Nanobody variants against a glutaredoxin from Pseudomonadota

Target glutaredoxin: MTRKIEVYIKPGCPFCTAAGRLLKSKGAAWTEIDIAAEPDRREEMIERSGGRRTVPQLFIGDEHVGGFDDLDALDQEGALDRMLAGD

Starting nanobody, numbered sequentially along the chain: QVQLVESGGGLVQAGGSLRLSCAASESISSFQTMGWFRQAPGPEREFVATIYIRSGNAYYRNSVKGRFTISRDNAKNTVYLQMNNMKPEDTAVYYCAANRGGLTLRPEYWQYWGQGTQVTVSS

Predicted complex (target, then binder):
Amino acid sequence: MTRKIEVYIKPGCPFCTAAGRLLKSKGAAWTEIDIAAEPDRREEMIERSGGRRTVPQLFIGDEHVGGFDDLDALDQEGALDRMLAGD
Amino acid sequence: QVQLVESGGGLVQAGGSLRLSCAASESISSFQTMGWFRQAPGPEREFVATIYIRSGNAYYRNSVKGRFTISRDNAKNTVYLQMNNMKPEDTAVYYCAANRGGLTLRPEYWQYWGQGTQVTVSS
Repeated sequence: MTRKIEVYIKPGCPFCTAAGRLLKSKGAAWTEIDIAAEPDRREEMIERSGGRRTVPQLFIGDEHVGGFDDLDALDQEGALDRMLAGD
Repeated sequence: QVQLVESGGGLVQAGGSLRLSCAASESISSFQTMGWFRQAPGPEREFVATIYIRSGNAYYRNSVKGRFTISRDNAKNTVYLQMNNMKPEDTAVYYCAANRGGLTLRPEYWQYWGQGTQVTVSS
């Protein structure tokens, strides 16, 4: 089964755009959660991430992966491809 | 008070093996992730390996992939790092870390740290 990818975002967020471009380059599909449009989802993001208050925040299934800097670092280590392929 | 206590460090010859243990003062299922970082001379601790406690999924720094294995034993509240085929560049102080949030390679985002254990690989 393909693991669901969710990304918390805001409009006009450059790192959110960068995260989306990275995921697209990997052929991944993801759901965006706009915390400006749905303010209650901000508290959800904070809880799921163990306290991260900024966007973007990426989740693969129940696993918190991090923000854009975390994604970029995981990609450079080769781990992001493995995470996207599933457990 | 969350406490993490590392053990198993020491001196090993190149090509040898060591197993590090990290015992937590509370159930490790209370964390989303645990991991190992190391610090050789320099300003930053570098990522070595992490494990998502619930799933057991593990991720490794490229230079240790295939040589090191992280595992957990929930019943003993312990995470292990098995280090095989060790090289002089593995010489460092190894730190156990735990986080209620997810994986990150950035040490500043990890909430709980052990005291560190010295690992020295002689050539």

All structures and outcomes here are computed predictions, and none comes from a binding experiment.

1. Binder Arg106, in CDR3, is mutated to Lys. The arginine only grazes Asp69 and Asp70 on a target helix. Predicted binding is essentially unchanged, and the starting design remains the running best. The lysine brushes Asp69 alone. Both side chains offer a positive charge to this acidic patch, and in this pose neither appears to engage it closely.

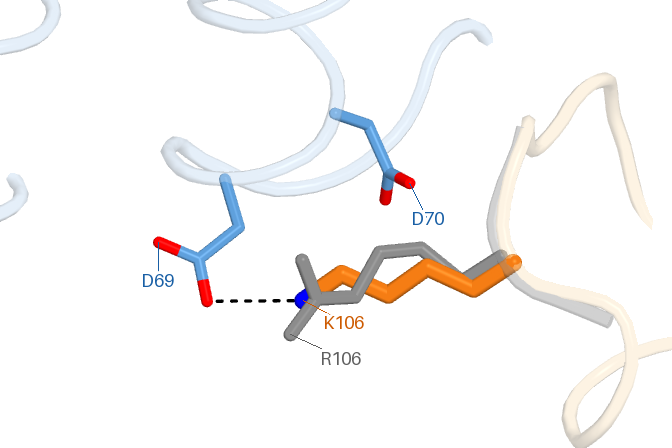
Arg106 to Lys near target Asp69 and Asp70, with the old side chain in gray, the new one in orange and target residues in blue. In every panel, a dashed line is a polar contact in that particular model; only those that persist from model to model count as bonds in the text.

2. Binder Tyr59 to Phe removes the hydroxyl from a CDR2 ring that rests against target Met83. The predicted effect is neutral, so Tyr59 stays. The phenylalanine keeps the Met83 contact and also touches target Ala79, which suggests that the ring does the work on this nonpolar spot and the hydroxyl adds little.

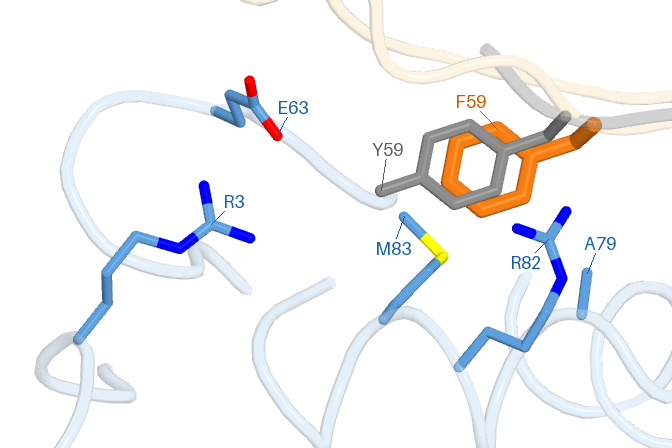
Tyr59 to Phe, with target Ala79, Arg82 and Met83.

3. In CDR3, binder Thr104, which hydrogen-bonds to target Asp70, becomes Leu. The variant is predicted to bind better and becomes the running best. Leu104 gives up the hydrogen bond and lies against target Leu74. Nearby, binder Leu103 loses its own Leu74 contact and its backbone hydrogen bond with target His64, while binder Tyr52 leaves target Met83. Covering Leu74 from position 104 may outweigh these losses, since an exposed hydrogen bond competes with water and often contributes little.

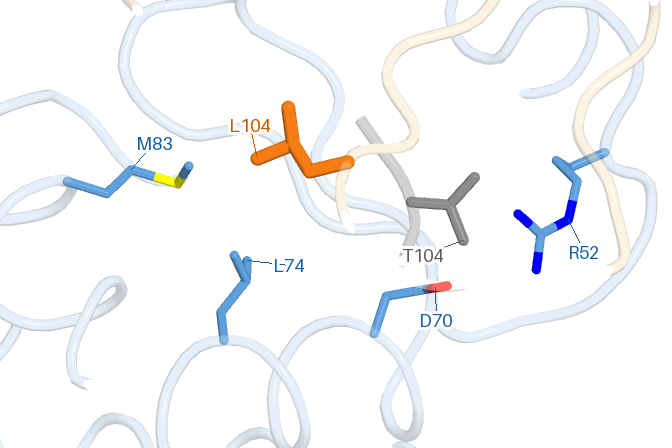
Thr104 to Leu, with target Asp70, Leu74 and Met83.

4. Binder Tyr52 to Lys alters a CDR2 residue that leans on target Glu63 and hydrogen-bonds to the backbone of His64, both on a strand. The predicted effect is strongly negative, and the mutation is dropped. The nanobody can no longer be placed reliably on the target. Lysine might seem a natural partner for Glu63, but a flexible, charged chain probably cannot replace a flat ring that holds a hydroxyl against the strand.

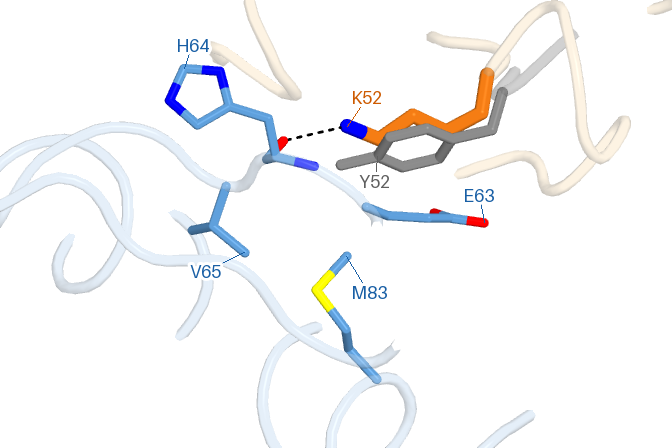
Tyr52 to Lys, with target Glu63, His64 and Val65.

5. Binder Leu103, in CDR3, changes to Ile. The leucine makes only glancing contact with target Arg52, His64, Val65, Gly66 and Asp70. This variant is predicted to bind better and takes over as the running best. Ile103 sits snugly against Arg52, His64 and Asp70. The two side chains are the same size, so shape is the likely cause: branching nearer the backbone may suit this hollow and steady the loop.

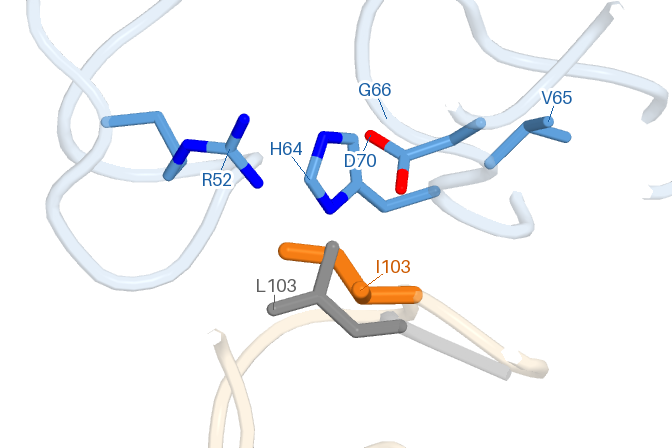
Leu103 to Ile, with target Arg52, His64, Gly66 and Asp70.

6. Binder Gly102 to Thr adds a side chain where the CDR3 backbone hydrogen-bonds to target His64. The variant is predicted to bind far worse, and the glycine is kept. No trustworthy arrangement of the complex emerges. The loop may pass too close to the target to fit a side chain, or may need a backbone conformation that only glycine adopts easily.

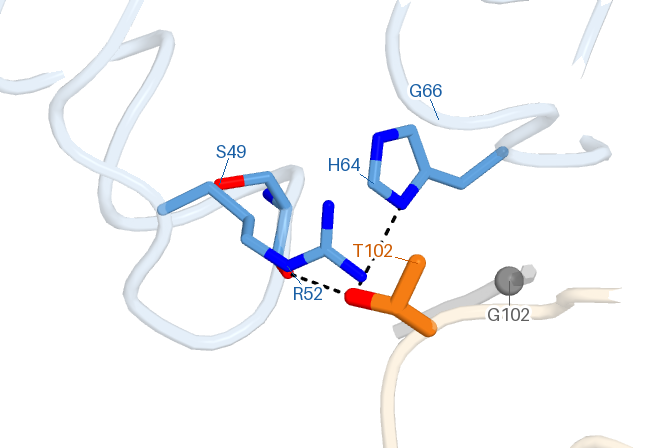
Gly102 to Thr, with target Ser49, Arg52, His64 and Gly66.

7. Binder Tyr109, a CDR3 residue lying against Arg52 in a target loop, is mutated to Glu. The predicted effect is positive, making this the running best. Glu109 forms a salt bridge with Arg52. Pairing with the arginine's charge appears to be worth more here than covering it with an aromatic ring.

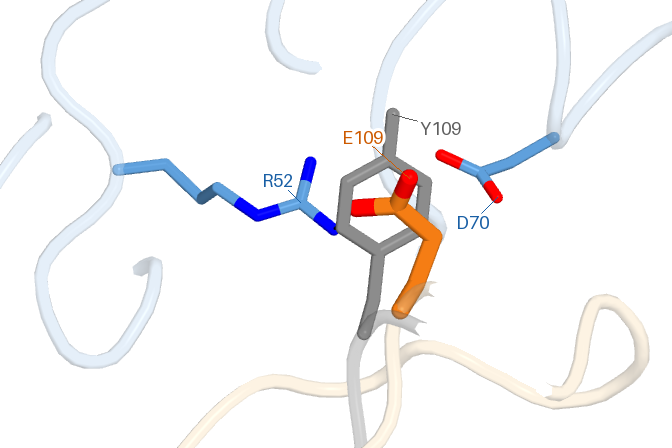
Tyr109 to Glu, with target Arg52 and Asp70.

8. Binder Ile103 to Ala shortens the side chain that now contacts target Arg52 and Asp70. The result is predicted to bind much worse and is set aside. Ala103 holds no lasting contact. Binder Gln32 gains a hydrogen bond to the backbone of target His64, but binder Phe47 loses target Glu77, and binder Glu109 ends up near the like charge of target Asp70. Emptying the hollow seems to let the whole interface shift.

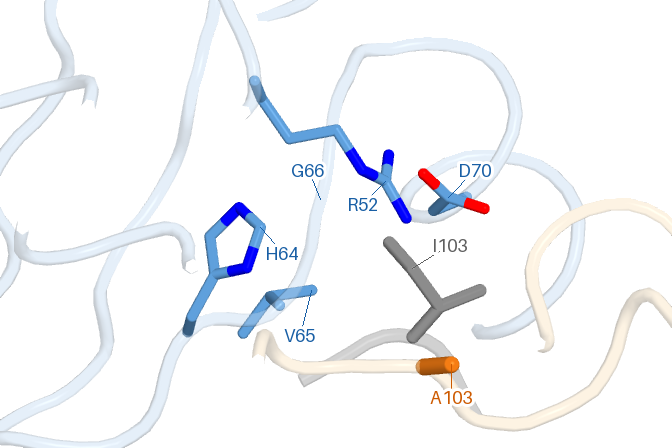
Ile103 to Ala, with target Arg52, His64 and Asp70.

9. Two binder mutations come together: Gln32 to Thr in CDR1 and Arg106 to Val. In the running best, Gln32 hydrogen-bonds to the backbone of target Arg48, while Arg106 now lies along target Asp69, Asp70 and Ala73 and makes a salt bridge with Asp70. The predicted effect is strongly negative, and neither mutation is kept. The binding mode becomes uncertain. Threonine may be too short to reach the backbone and valine cannot pair with an aspartate, but this variant does not separate the two.

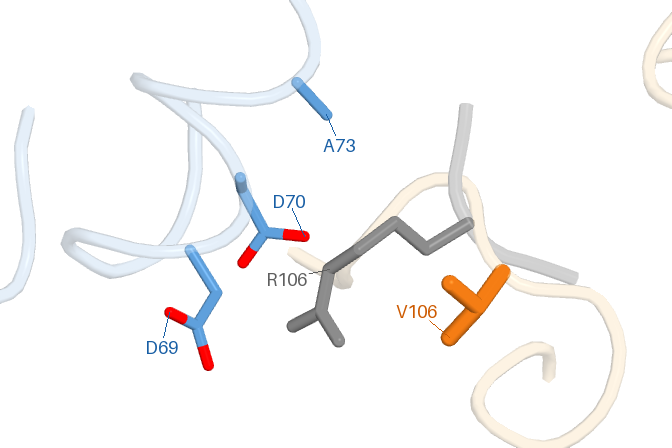
Arg106 to Val, overlaid on the earlier design's pose, with target Asp69, Asp70 and Ala73.

10. Binder Gln32 to Arg is combined with Leu104 to Thr, replacing the hydrogen-bond partner of the target Arg48 backbone and the leucine that covers target Leu74. This pair is predicted to bind far worse, so the running best stands. The model finds no convincing placement. Thr104 was already the poorer choice in variant 3, and Arg32 would bring positive charge toward target Arg48, so either or both could be responsible.

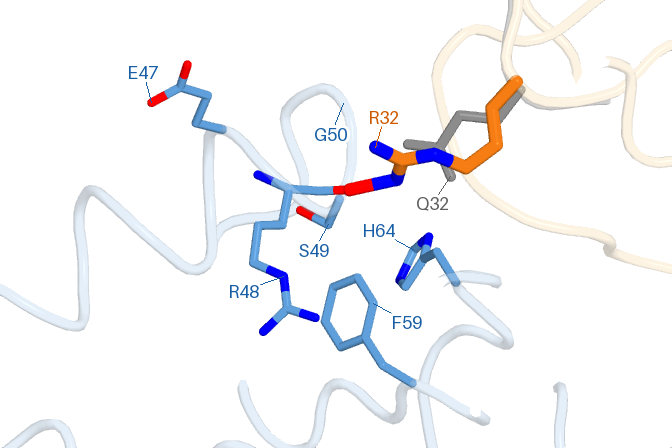
Gln32 to Arg, with target Glu47, Arg48, Ser49 and His64.

11. Binder Gln32 to His is paired with Ile103 to Ala. The old residues touch the target Arg48 backbone and target Arg52 and Asp70, respectively. Again the predicted effect is large and negative, and both mutations are discarded. His32 rests on target His64 and hydrogen-bonds to its backbone, while Ala103 just skims Arg52. Binder Tyr59, Gly102 and Leu104 gain contacts with target Glu63, Arg52 and Val65, in that order, and binder Phe47 loses target Glu77. Ala103 alone causes a large drop in variant 8, so all that can be said of His32 is that it does not rescue it.

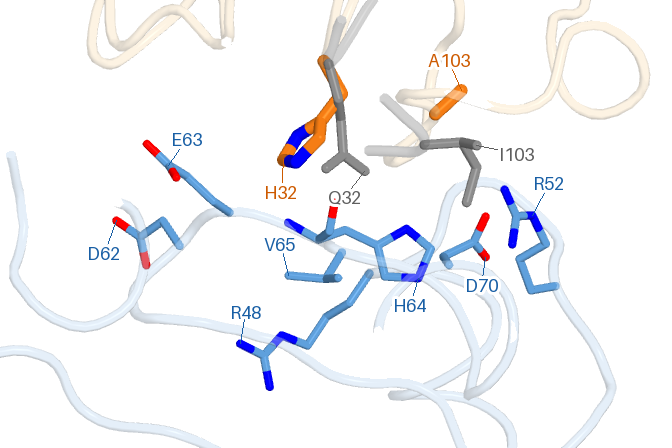
Gln32 to His and Ile103 to Ala, with target Arg48, Arg52, His64 and Asp70.

12. Binder Tyr52 to Trp enlarges the ring that contacts target Glu63 and hydrogen-bonds to the His64 backbone. The variant is predicted to bind much worse, and Tyr52 stays. Trp52 touches both target residues but makes no hydrogen bond. Binder Phe47 also loses target Glu77, and binder Arg106 loses target Ala73. Taken with the lysine result, this suggests that the site needs both the size and the hydroxyl of tyrosine.

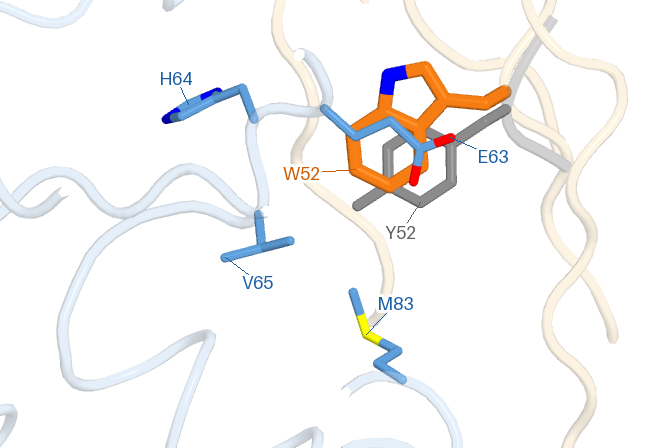
Tyr52 to Trp, with target Glu63, His64 and Met83.

13. Binder Gly102, whose backbone bonds to target His64, is mutated to Glu. The predicted effect is sharply negative, leaving the running best in place. The complex has no well-defined geometry. A long, acidic side chain fares like the short, neutral threonine, which points to space or backbone shape more than to charge.

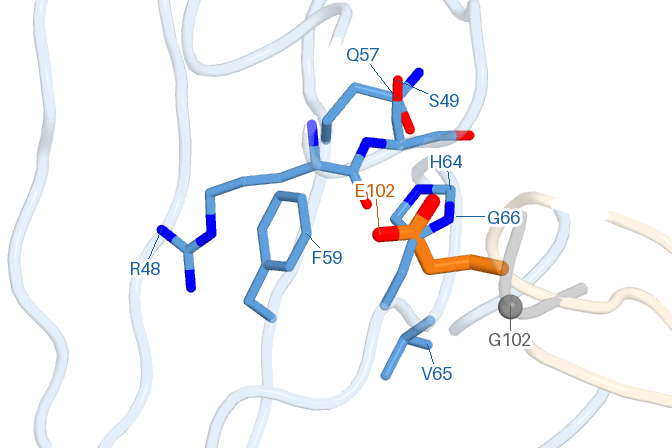
Gly102 to Glu, overlaid on the earlier design's pose, with target Ser49, Gln57, His64 and Gly66.

14. Binder Gln32 to Ser, made on its own, shortens the residue that hydrogen-bonds to the target Arg48 backbone. It is predicted to bind far worse and is not carried forward. Ser32 has no persistent partner, and a new contact between binder Leu104 and target Met83 does not compensate. Glutamine's reach probably matters, and a similar shortfall may contribute to the result with Thr32 in variant 9.

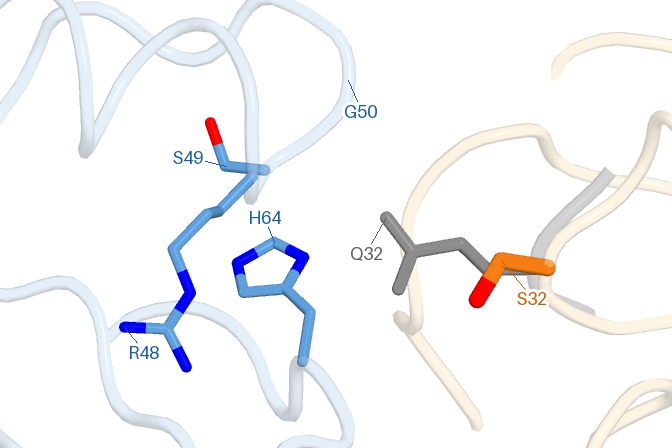
Gln32 to Ser, with target Arg48, Ser49, Gly50 and His64.

15. Binder Ser55 to Arg in CDR2 accompanies Gly101 to Thr in CDR3. Ser55 hydrogen-bonds to target Glu63, and Gly101 lightly touches target Ser49, Gly50 and His64. The predicted effect is positive, and both mutations enter the running best. Arg55 makes a salt bridge with Glu63 and a hydrogen bond to the backbone of target Asp87, although it comes close to the like charge of target Arg3. Thr101 settles against target Arg52. Binder Ile103 adds contacts with target His64 and Gly66, while binder Leu104 eases away from target Leu74. The charge pair and the closer CDR3 fit are both plausible causes, and neither mutation can be credited alone.

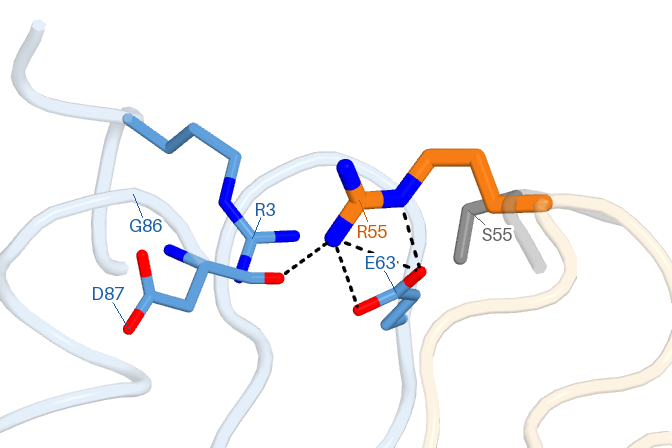
Ser55 to Arg, with target Arg3, Glu63, Gly86 and Asp87.

16. Binder Gly102 to His places a ring at the site of the backbone hydrogen bond to target His64. This variant is predicted to bind much worse and is dropped. Its position on the target cannot be resolved with confidence. Although the neighboring position accepts threonine, position 102 still seems to have no allowance for a side chain.

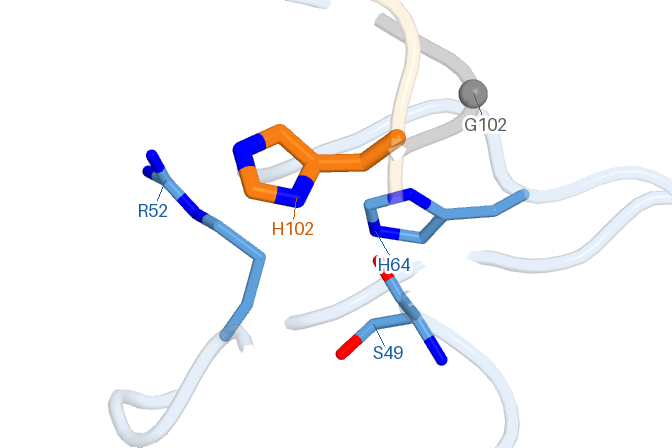
Gly102 to His, overlaid on the earlier design's pose, with target Ser49, Arg52 and His64.

17. Binder Leu104, now only in light contact with target Leu74 and Met83, becomes Phe. The predicted effect is strongly negative, so the leucine remains. No dependable docking is found. Light contact evidently need not mean spare room: a rigid ring may be too bulky for a space that favors leucine over the smaller, polar threonine.

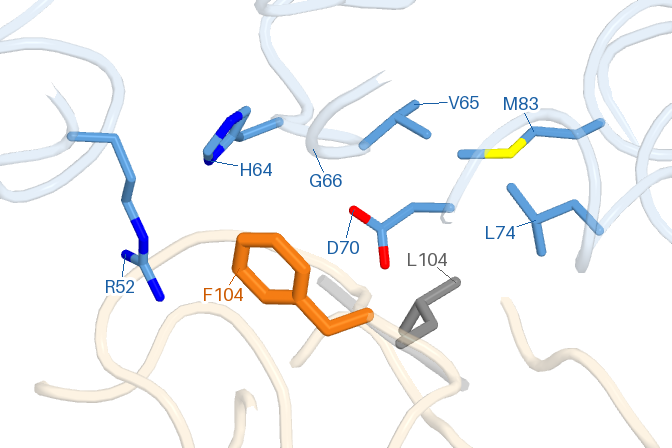
Leu104 to Phe, with target Val65, Asp70, Leu74 and Met83.

18. Binder Arg54 to Tyr in CDR2 is made together with Ile103 to Trp. Arg54 forms a salt bridge with target Asp62, and Ile103 nestles among target Arg52, His64, Gly66 and Asp70. The variant is predicted to bind far worse, and both mutations are rejected. The modelled complex is too uncertain to read contacts from. Losing the charge pair, overfilling the hollow, or both could explain it.

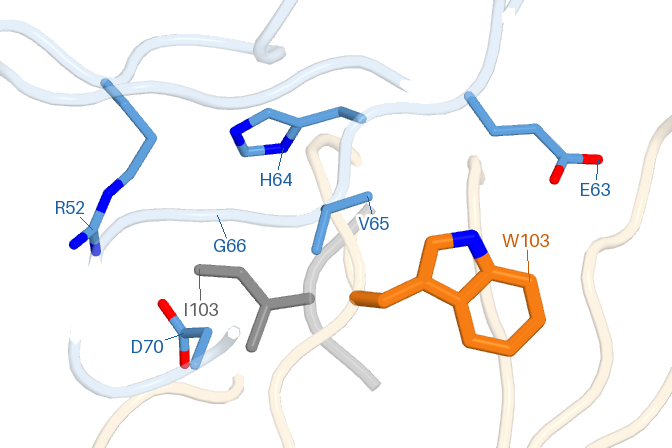
Ile103 to Trp, overlaid on the earlier design's pose, with target Arg52, His64, Gly66 and Asp70.

19. Binder Gly102 to Gln and Glu109 to Leu alter the residues that make the backbone hydrogen bond to target His64 and the salt bridge with target Arg52. The predicted effect is large and negative, and the running best is unchanged. The nanobody takes up no reliable position. Given the other substitutions at 102, the glutamine could account for this alone, so the cost of Leu109 is unknown.

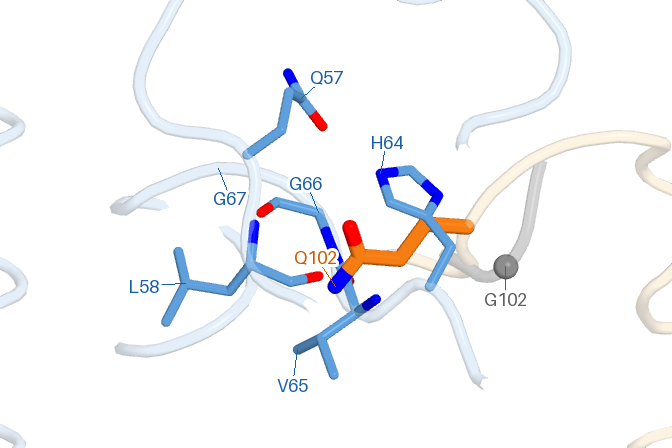
Gly102 to Gln, overlaid on the earlier design's pose, with target Gln57, His64, Val65 and Gly66.

The best design overall is variant 15, which carries Ser55 to Arg, Gly101 to Thr, Leu103 to Ile, Thr104 to Leu and Tyr109 to Glu. It is predicted to bind far better than the starting nanobody, and its interface is modelled with confidence.

Final nanobody: QVQLVESGGGLVQAGGSLRLSCAASESISSFQTMGWFRQAPGPEREFVATIYIRRGNAYYRNSVKGRFTISRDNAKNTVYLQMNNMKPEDTAVYYCAANRTGILLRPEEWQYWGQGTQVTVSS

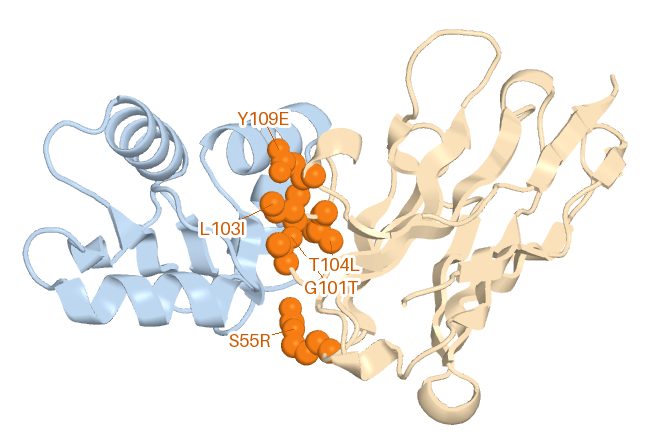
The final complex, with the target in pale blue, the binder in pale orange and the side chains that differ from the start as orange spheres.

Against this target, the predictions favor a binder that holds the backbone around His64 with closely fitted residues. Binder Tyr52 and Gly102 hydrogen-bond to target His64, and Gln32 reaches the backbone of target Arg48. Every variant that changes one of these three is predicted to bind far worse. Beside them, the predictions favor medium-sized aliphatic side chains: Ile103 in the hollow between target Arg52, His64, Gly66 and Asp70, and Leu104 near Leu74. Binder Leu105, never varied, covers target Ala73, Leu74 and Glu77, and either Tyr or Phe serves at binder position 59 against target Met83.

Around this core, the favored design matches the target's charges. Binder Glu109 pairs with target Arg52, the one charge pair whose predicted benefit is shown by a single mutation. Binder Arg54, Arg55 and Arg106 pair with target Asp62, Glu63 and the Asp69 and Asp70 patch, respectively, and Arg55 is supported only in combination with Thr101. The changes to avoid, according to the predictions, are adding a side chain at binder position 102, putting Lys or Trp at 52, shortening the residues at 32 or 103, and placing an aromatic ring at 104.